The surface covered here, on an LmbE family N-acetylglucosaminyl deacetylase, begins with a helical stretch near the N terminus that mixes basic and hydrophobic side chains. It continues through a charged loop to the end of another helix and the neighbouring strands. The binder is a minibinder of 90 residues with three helices.

Target sequence: MSSRRNFVKTTAAGLGLLTLPGILSADPRNPLEKKKIVCVGAHPDDPESGCGGTLAKLANAGHEVTIIYLTTGEAGIPGTGHDEAARIRKQEAINACKILNAKPVFAGQIDGDTFVSNETLKHVQDLIAAERPHLVFTHWPIDSHKDHQCASLLTIQTWVRSDNKFPLYFFEVCVGEQTMGFKPTDFIDITDTQEQKRKSVYCHTSQDPPGIYGCGHASMEEFRGRELGVKAAEGFVRMTGKGMGGFSA

Starting binder sequence: RRRRYSRAARREVLRAFLALWRMFKREFGLGDDVDEDEREEAFEEFRDALLDQIRENLYARLLGDADAADEAFDRMREFLDDVFDEVRRF

Modelled complex:
């Protein structure tokens, strides 16, 4: 993609041009209906790092985006008590969601001690169902972190129980350290929302944003971008099942 | 006769497109001393890139329903072309 084309894409997003009423207005014969998008992640920063560019793109297109955090990440600030860390990381997630134009929801599981049971599945299922989603994202399940696996499994089982009623896509995080064996089936150009994503990740000041974004996710966005022929992209694996519709951008 | 877009909506889109075009010209050194053919070629690149971005936004808004997105884009196209014709003068 030429530098001129990339400039137009990123600057149009930054000016809010794509959300102007004249651009968002629907033809009466084919109205642009607001859709519901849900992303399920384990900790504050996981959804932003894994698919924040895509979530921002969908929100900028006029859709309602809800991010469900399984935990508040309260074990993730060394030297800080879990109650205080929970307050800090919850606020960081709220701030990040403001950048992405998304609504945060917290499922209340304990960081580092998440689990799947009939009760926890029912709870996550109810949180997802309350949104009536048209599209759902969660962690790729082959991951080194138990809580990522747990968020993934709870979301997969919700999908199974819905009789595959919504498209389900998996995102990658902390490439080279956590997500393993990830071979994307779908790519979303995030050139126009990459900076919005970066800002959302940087809201997680307790988590060393230069370390998690600058050393890992930024380079992966470039790698996925080269696969798609654009400046930056996010990769996804689509969950397959009978009766599923597709998503593409 | 009757327009699809209000005068206020048109003015708002025009102001945004002009702002972006002015930023684009500044970024790429397209001042008044550039020959007319070069300026026109750059404007066509600007227009095509922005049209592509609007189309991509429609795909995202319609969750990948390509037929619906193409129809919506086609209905917008006359309005967008009119706005671009005005922006081209600057």
């Amino acid at each position: 993609m030429s530098s001129r084309r990339n400039f137009v894409k990123t600057t149009a997003a930054g000016l809010g041009l794509l959300t102007l009423p004249g651009i968002l207005s629907a033809d009466p014969r084919n109205p642009l209906e607001k859709k519901k998008i849900v992303c399920v992640g384990a900790h504050p920063d996981d959804p932003e790092s894994g698919c924040g560019g895509t979530l921002a793109k969908l929100a900028n297109a006029g859709h309602e985006v809800t991010i469900i955090y399984l935990t508040t990440g309260e074990a993730g600030i060394p030297g800080t008590g879990h109650d205080e860390a929970a307050r800090i990381r919850k606020q960081e997630a709220i701030n990040a969601c403001k950048i992405l134009n998304a609504k945060p929801v917290f499922a209340g599981q304990i960081d580092g001690d998440t689990f799947v049971s009939n009760e926890t599945l029912k709870h996550v299922q109810d949180l997802i169902a309350a949104e009536r989603p048209h599209l759902v994202f969660t962690h790729w399940p082959i991951d080194s972190h138990k809580d990522h696996q747990c968020a993934s499994l709870l979301t997969i089982q919700t999908w199974v129980r819905s009789d595959n009623k919504f498209p389900l896509y998996f995102f990658e995080v902390c490439v080279g350290e956590q997500t393993m064996g990830f071979k994307p089936t779908d790519f979303i150009d995030i050139t126009d929302t990459q900076e919005q994503k970066r800002k959302s990740v940087y809201c997680h000041t307790s988590q060393d944003p230069p370390g998690i974004y600058g050393c890992g996710h930024a380079s992966m966005e470039e790698f996925r971008g080269r696969e798609l022929g654009v400046k930056a992209a996010e990769g996804f694996v689509r969950m397959t099942g009978k009766g599923m519709g597709g998503f593409s951008a | 006769r009757r327009r699809r877009y209000s005068r206020a909506a048109r003015r708002e889109v025009l102001r945004a497109f002009l702002a972006l075009w002015r930023m684009f010209k500044r970024e790429f050194g397209l001042g008044d001393d550039v020959d007319e053919d070069e300026r026109e070629e750059a404007f066509e690149e600007f227009r095509d890139a922005l049209l592509d971005q609007i189309r991509e936004n429609l795909y995202a808004r319609l969750l990948g329903d390509a037929d619906a997105a193409d129809e919506a884009f086609d209905r917008m196209r006359e309005f967008l072309d009119d706005v671009f014709d005005e922006v081209r003068r600057f």

All structures are computed, and the effect of each substitution is inferred from prediction rather than measured. Each variant is built on the parent sequence, meaning the best design so far, and compared with it.

Against the target, the D52→E + L62→F form is predicted to perform better than the starting design. The start has no reliably placed complex, whereas this variant does. On binder helix 2, E52 makes a salt bridge with target R5, while F62 has no consistent partner on the target. The longer acid may help by reaching the arginine, but the two effects cannot be separated. Both substitutions are carried forward.

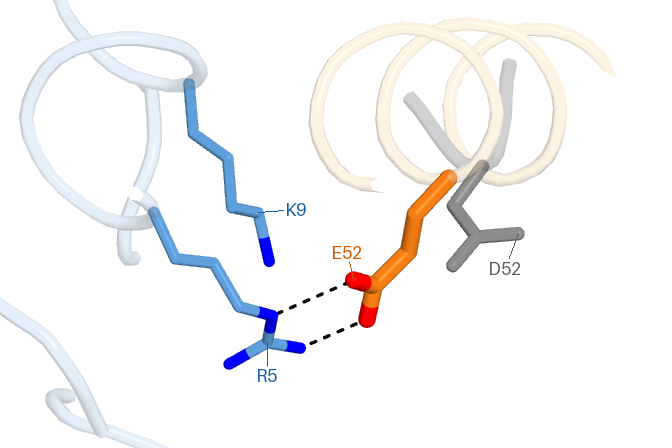
D52→E beside target R5 and K9, with the old side chain gray, the new one orange and target residues blue. Only one of the repeated predictions is pictured each time, with dashes for its possible hydrogen bonds; the text goes by what most predictions agree on, which may be fewer bonds.

Under the A72→P + F90→R variant, interaction with the target is expected to be disfavoured. In the parent sequence, A72 on helix 3 only grazes target A26, and the terminal F90 makes no lasting contact, yet the variant loses its defined placement. Contacts explain little here; proline may disturb the helix, since it lacks a backbone amide hydrogen. Neither substitution is kept.

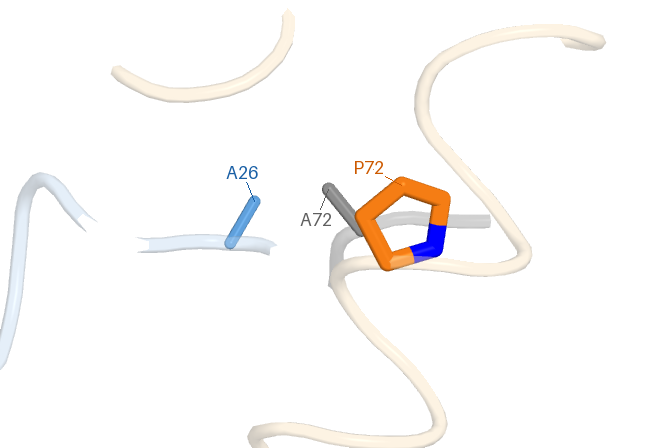
A72→P beside target A26.

In the presence of E12→A + F24→V, predicted binding appears diminished. Both positions lie on binder helix 1, where E12 rests against target L20 and F24 lies across target R4, F7 and V8. With the smaller side chains, no dependable complex emerges. Valine probably cannot fill the space of the ring and is less suited to a helix, although the alanine may also contribute. The pair is dropped.

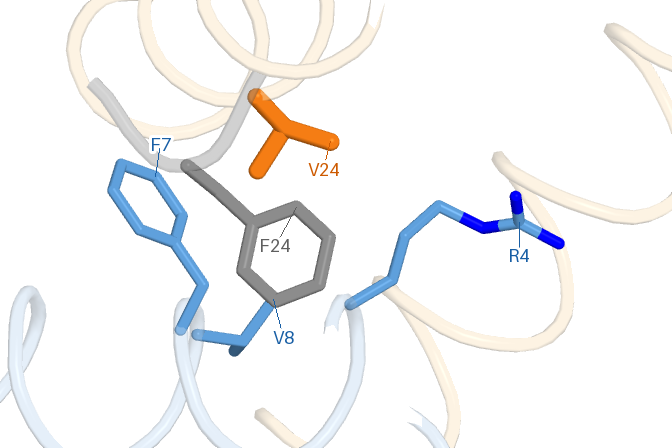
F24→V with target R4, F7 and V8.

The F28→D + A49→M form is predicted to perform far worse than the parent sequence. Binder F28, on helix 1, covers target S3, R4 and F7, while A49, on helix 2, sits against target R5 and V8. The variant has no settled position and is discarded. Aspartate replaces an aromatic surface with a charge, and methionine may be too large for the space around alanine, so either could spoil the fit.

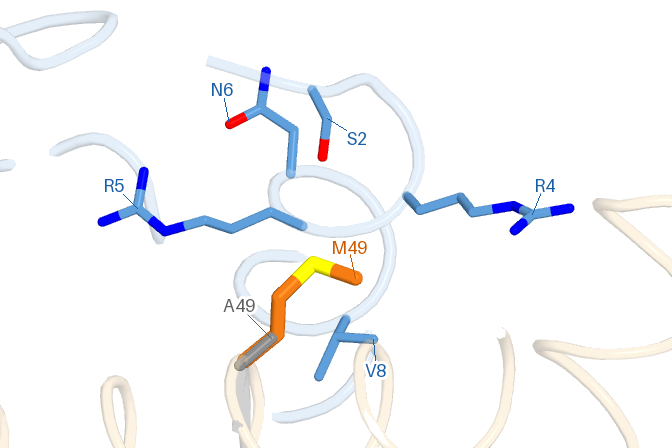
A49→M laid onto the parent sequence's pose, with target S2, R4, R5, N6 and V8.

Under the A60→Y variant, the computed interaction is strongly favoured. On binder helix 2, A60 touches target K57 and makes a backbone hydrogen bond to target H63. Tyrosine keeps both and extends to target L58, I188 and F247, suggesting that the ring covers hydrophobic surface beyond the reach of a methyl group. Binder R61 also gains hydrogen bonds to the target backbone at L32 and G62.

These gains seem to outweigh the costs: binder E56 moves near the similarly charged target D192, and binder F17 and M76 lose contact with target L17 and A26, respectively. Y60 joins the parent sequence.

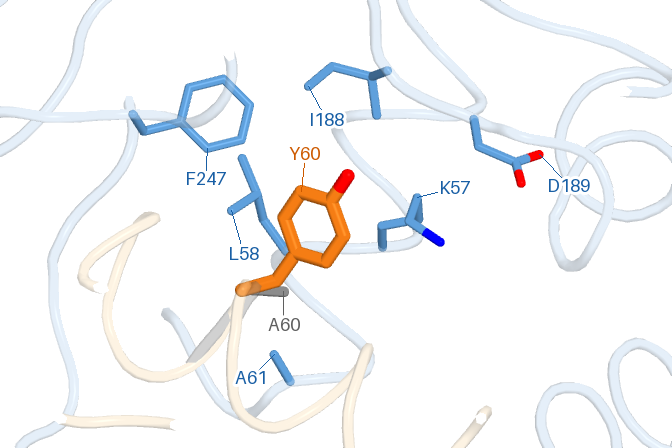
A60→Y among target K57, L58, A61, I188, D189 and F247.

With L30→Q, modelled binding appears greatly diminished. L30 lies in a binder loop and only brushes target R4, yet glutamine leaves the complex poorly defined. So slight a contact does not explain the loss. The leucine may instead stabilize the turn between helices 1 and 2, and it stays.

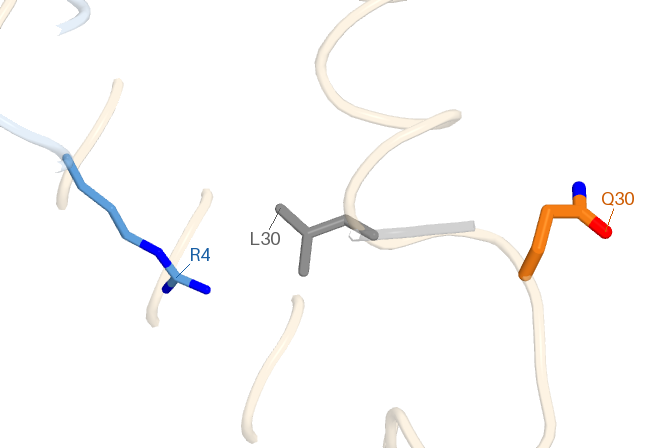
L30→Q laid onto the parent sequence's pose, beside target R4.

Against the target, the F24→W + R61→K form is computed to perform far worse than the parent sequence. W24 meets the same target residues as F24. R61, on helix 2, donates hydrogen bonds to the target backbone at L32, A61 and G62; lysine exchanges these for a bond to target E33, keeping the backbone link to target H63.

Arginine's broad guanidinium group may bridge these carbonyls better than an amine can. The larger tryptophan could also be displacing helix 1, since binder F28 leaves target S3 while binder F17 and L20 gain contacts. Both substitutions are rejected.

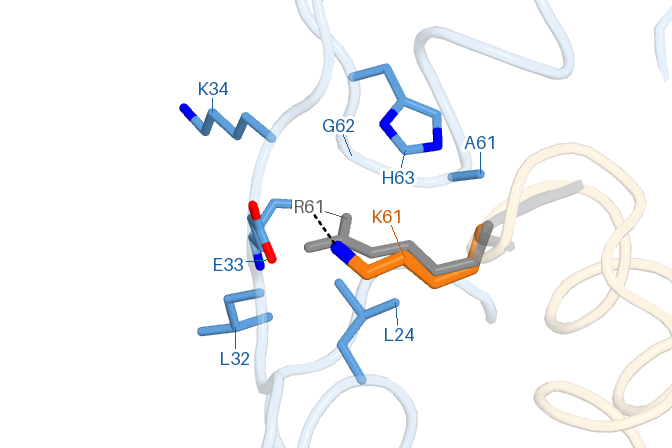
R61→K with target L24, L32, E33, K34, A61, G62 and H63.

Under the Q53→E + Y60→A variant, interaction is predicted to be strongly disfavoured. Q53, on binder helix 2, contacts target K9 and L18 and hydrogen bonds to target D192. The variant has no trustworthy placement and is set aside. Removing the tyrosine undoes an earlier large gain, and glutamate would face an acid with another acid, so both changes plausibly hurt.

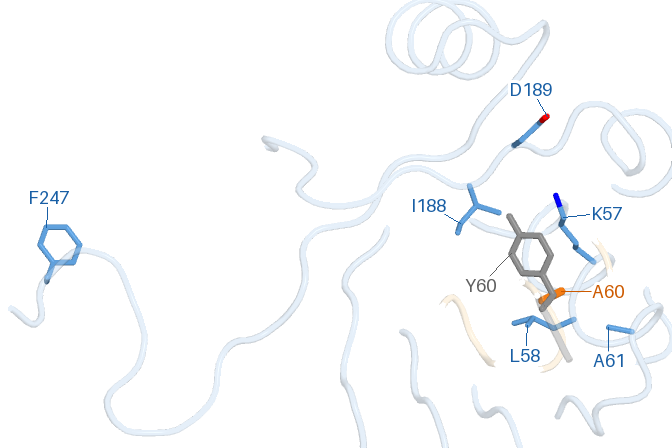
Y60→A with target K57, L58, A61, I188, D189 and F247.

In the presence of E12→R, predicted binding appears essentially unaffected. Binder E12 lies against target L20 and P21 and hydrogen bonds to the backbone of target G22, whereas arginine contacts target I23. Elsewhere, binder L20 and M23 pick up target L15. Tolerance of a charge reversal suggests that charge matters little at this position. E12 is retained.

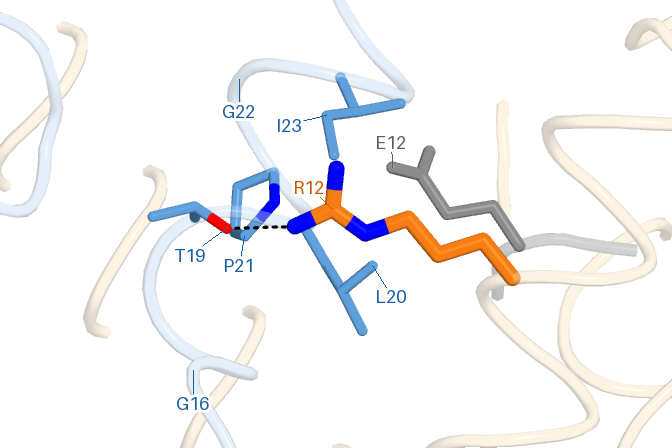
E12→R near target G16, T19, L20, P21, G22 and I23.

The R4→H + E27→M form is expected to perform on a par with the parent sequence. Binder R4, in the opening loop, only skims target S25 and A26, and histidine finds no stable partner. On helix 1, M27 leans on target F7 just as E27 does, so the aliphatic part of either side chain may suffice. The parent sequence is unchanged.

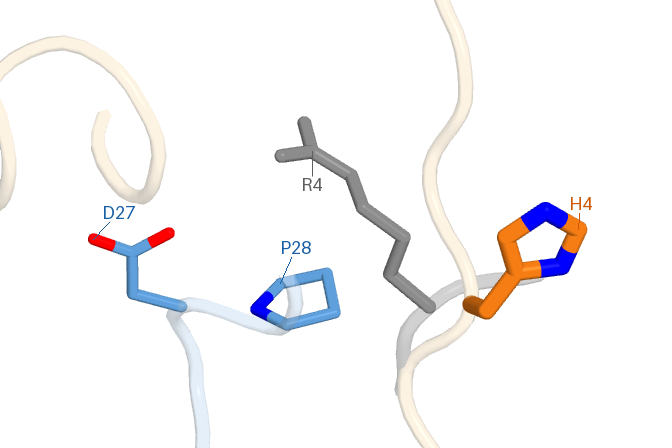
R4→H on the binder, near target D27 and P28.

Under the M23→Y + Y60→F variant, the modelled interaction is about the same. On helix 1, Y23 keeps methionine's contact with target T11 and adds target F7. F60 holds target K57 and I188 and the backbone bond to H63, but loses L58 and F247. This suggests that the ring matters more than the hydroxyl at position 60, though gains elsewhere, including a salt bridge from binder E71 to target R29, could mask a cost. Neither substitution is adopted.

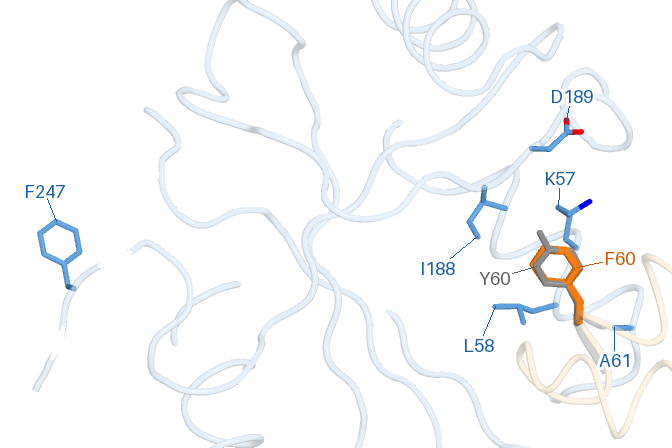
Y60→F among target K57, L58, A61, I188, D189 and F247.

With E52→D + N57→F, predicted binding appears enhanced. Restoring aspartate gives up the salt bridge to target R5, leaving only a glancing contact. F57, also on helix 2, meets target L18 and A61 as asparagine does, and probably suits these nonpolar neighbours better than an amide, although no variant isolates it. Binder R61 loses its contacts with target G62, so neither those nor the salt bridge seem essential. Both substitutions are carried forward.

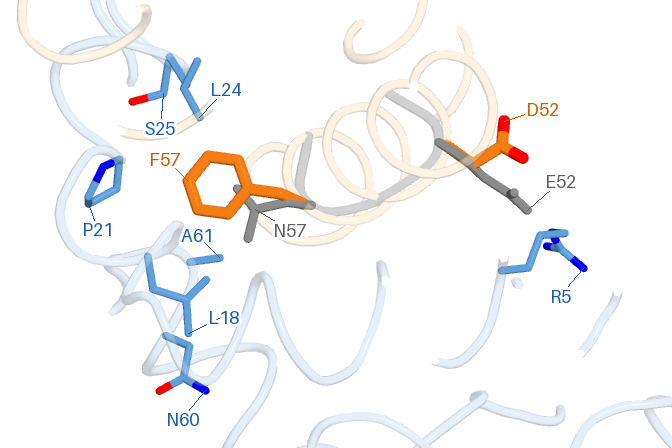
N57→F + E52→D with target R5, L18, P21, L24, S25, N60 and A61.

Against the target, the L63→K + M76→Q form is predicted to perform far worse than the parent sequence. L63, in the loop after binder helix 2, nestles against target K35 and H63, while M76 on helix 3 has no persistent target contact. The variant cannot be placed with confidence and is dropped. Lysine may be repelled by target K35, and glutamine may weaken the binder's own packing.

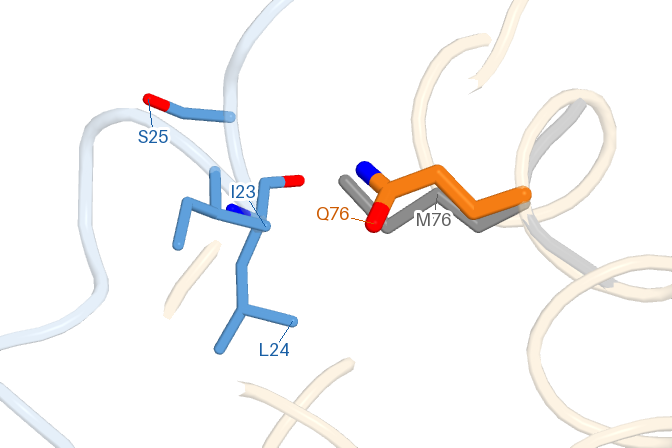
M76→Q laid onto the parent sequence's pose, with target I23, L24 and S25.

Under the R4→Y + G64→L variant, interaction is expected to be disfavoured. Neither binder loop position engages the target steadily in the parent sequence. Y4 now reaches target D27, P28 and R29, and binder R61 gains contacts, while L64 finds none. The added contacts do not account for the decline; one possibility is that position 64 needs the backbone freedom of glycine. The pair is not kept.

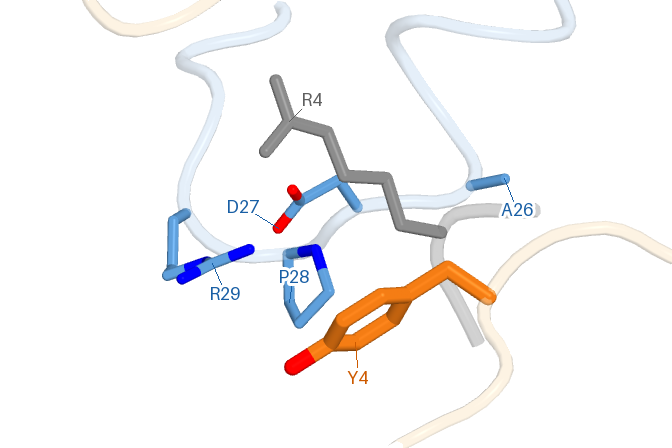
R4→Y on the binder, with target A26, D27, P28 and R29.

In the presence of E12→F + Y60→Q, computed binding appears sharply diminished. The parent sequence sets E12 against target L20 and Y60 against target K57 and I188, while the variant has no clear binding arrangement. Since position 12 tolerates arginine, loss of the ring at 60 is the likelier cause, though F12 is not tested alone. Both are discarded.

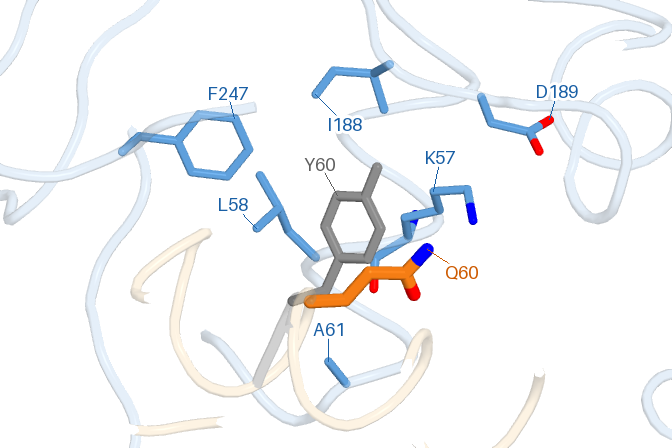
Y60→Q laid onto the parent sequence's pose, with target K57, L58, A61, I188, D189 and F247.

The L20→E + L63→E form is predicted to perform far worse than the parent sequence. Binder L20, on helix 1, covers target T11 and A12, and L63 lies against target K35 and H63. With the glutamates no reliable complex forms in the model, probably because burying charge is costly, and the variant is rejected. Either charge at 63 accompanies a large loss, which points to a need for nonpolar packing, but each comes with a second substitution.

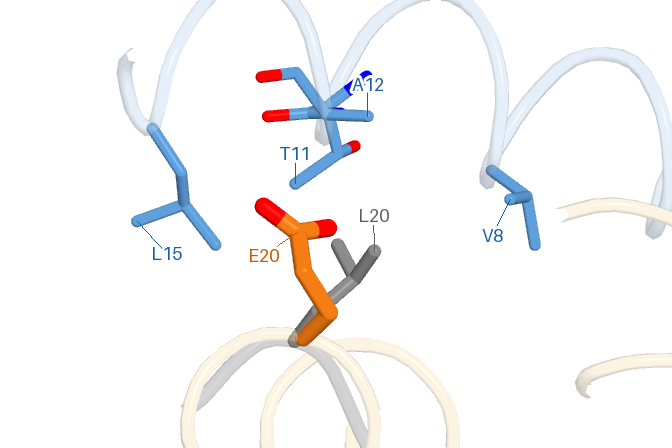
L20→E on the binder, laid onto the parent sequence's pose, with target V8, T11, A12 and L15.

The best design overall carries N57→F + A60→Y + L62→F, with position 52 back at aspartate. It has a confidently modelled interface and is predicted to bind far better than the start.

Final binder sequence: RRRRYSRAARREVLRAFLALWRMFKREFGLGDDVDEDEREEAFEEFRDALLDQIREFLYYRFLGDADAADEAFDRMREFLDDVFDEVRRF

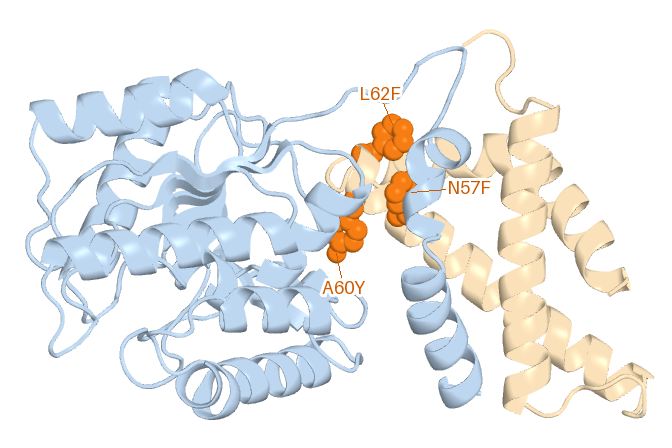
The whole final complex, with the target pale blue, the binder pale orange and side chains that differ from the start as orange spheres.

The predictions favour a binder that holds two neighbouring patches. Along the target's N-terminal helix, they favour hydrophobic side chains at binder L20, M23, F24, F28 and L50, and probably a small one at A49, around target F7, V8, T11 and A12. Binder E45 borders this patch with a salt bridge to target R4. At the other patch, the clearest preference is for an aromatic ring at binder position 60, against target K57 and I188. Paired substitutions give more tentative support to a nonpolar ring at 57, a neutral hydrogen-bonding group at 53 facing target D192, arginine at 61 for the target's backbone carbonyls, and leucine at 63.

The changes to avoid, on these predictions, are charges at binder positions 20, 28 and 63 and loss of the ring at 60. Replacing F24 also calls for caution, as do changes that may disturb the binder's own fold, such as glutamine at 30, leucine at 64 or proline at 72.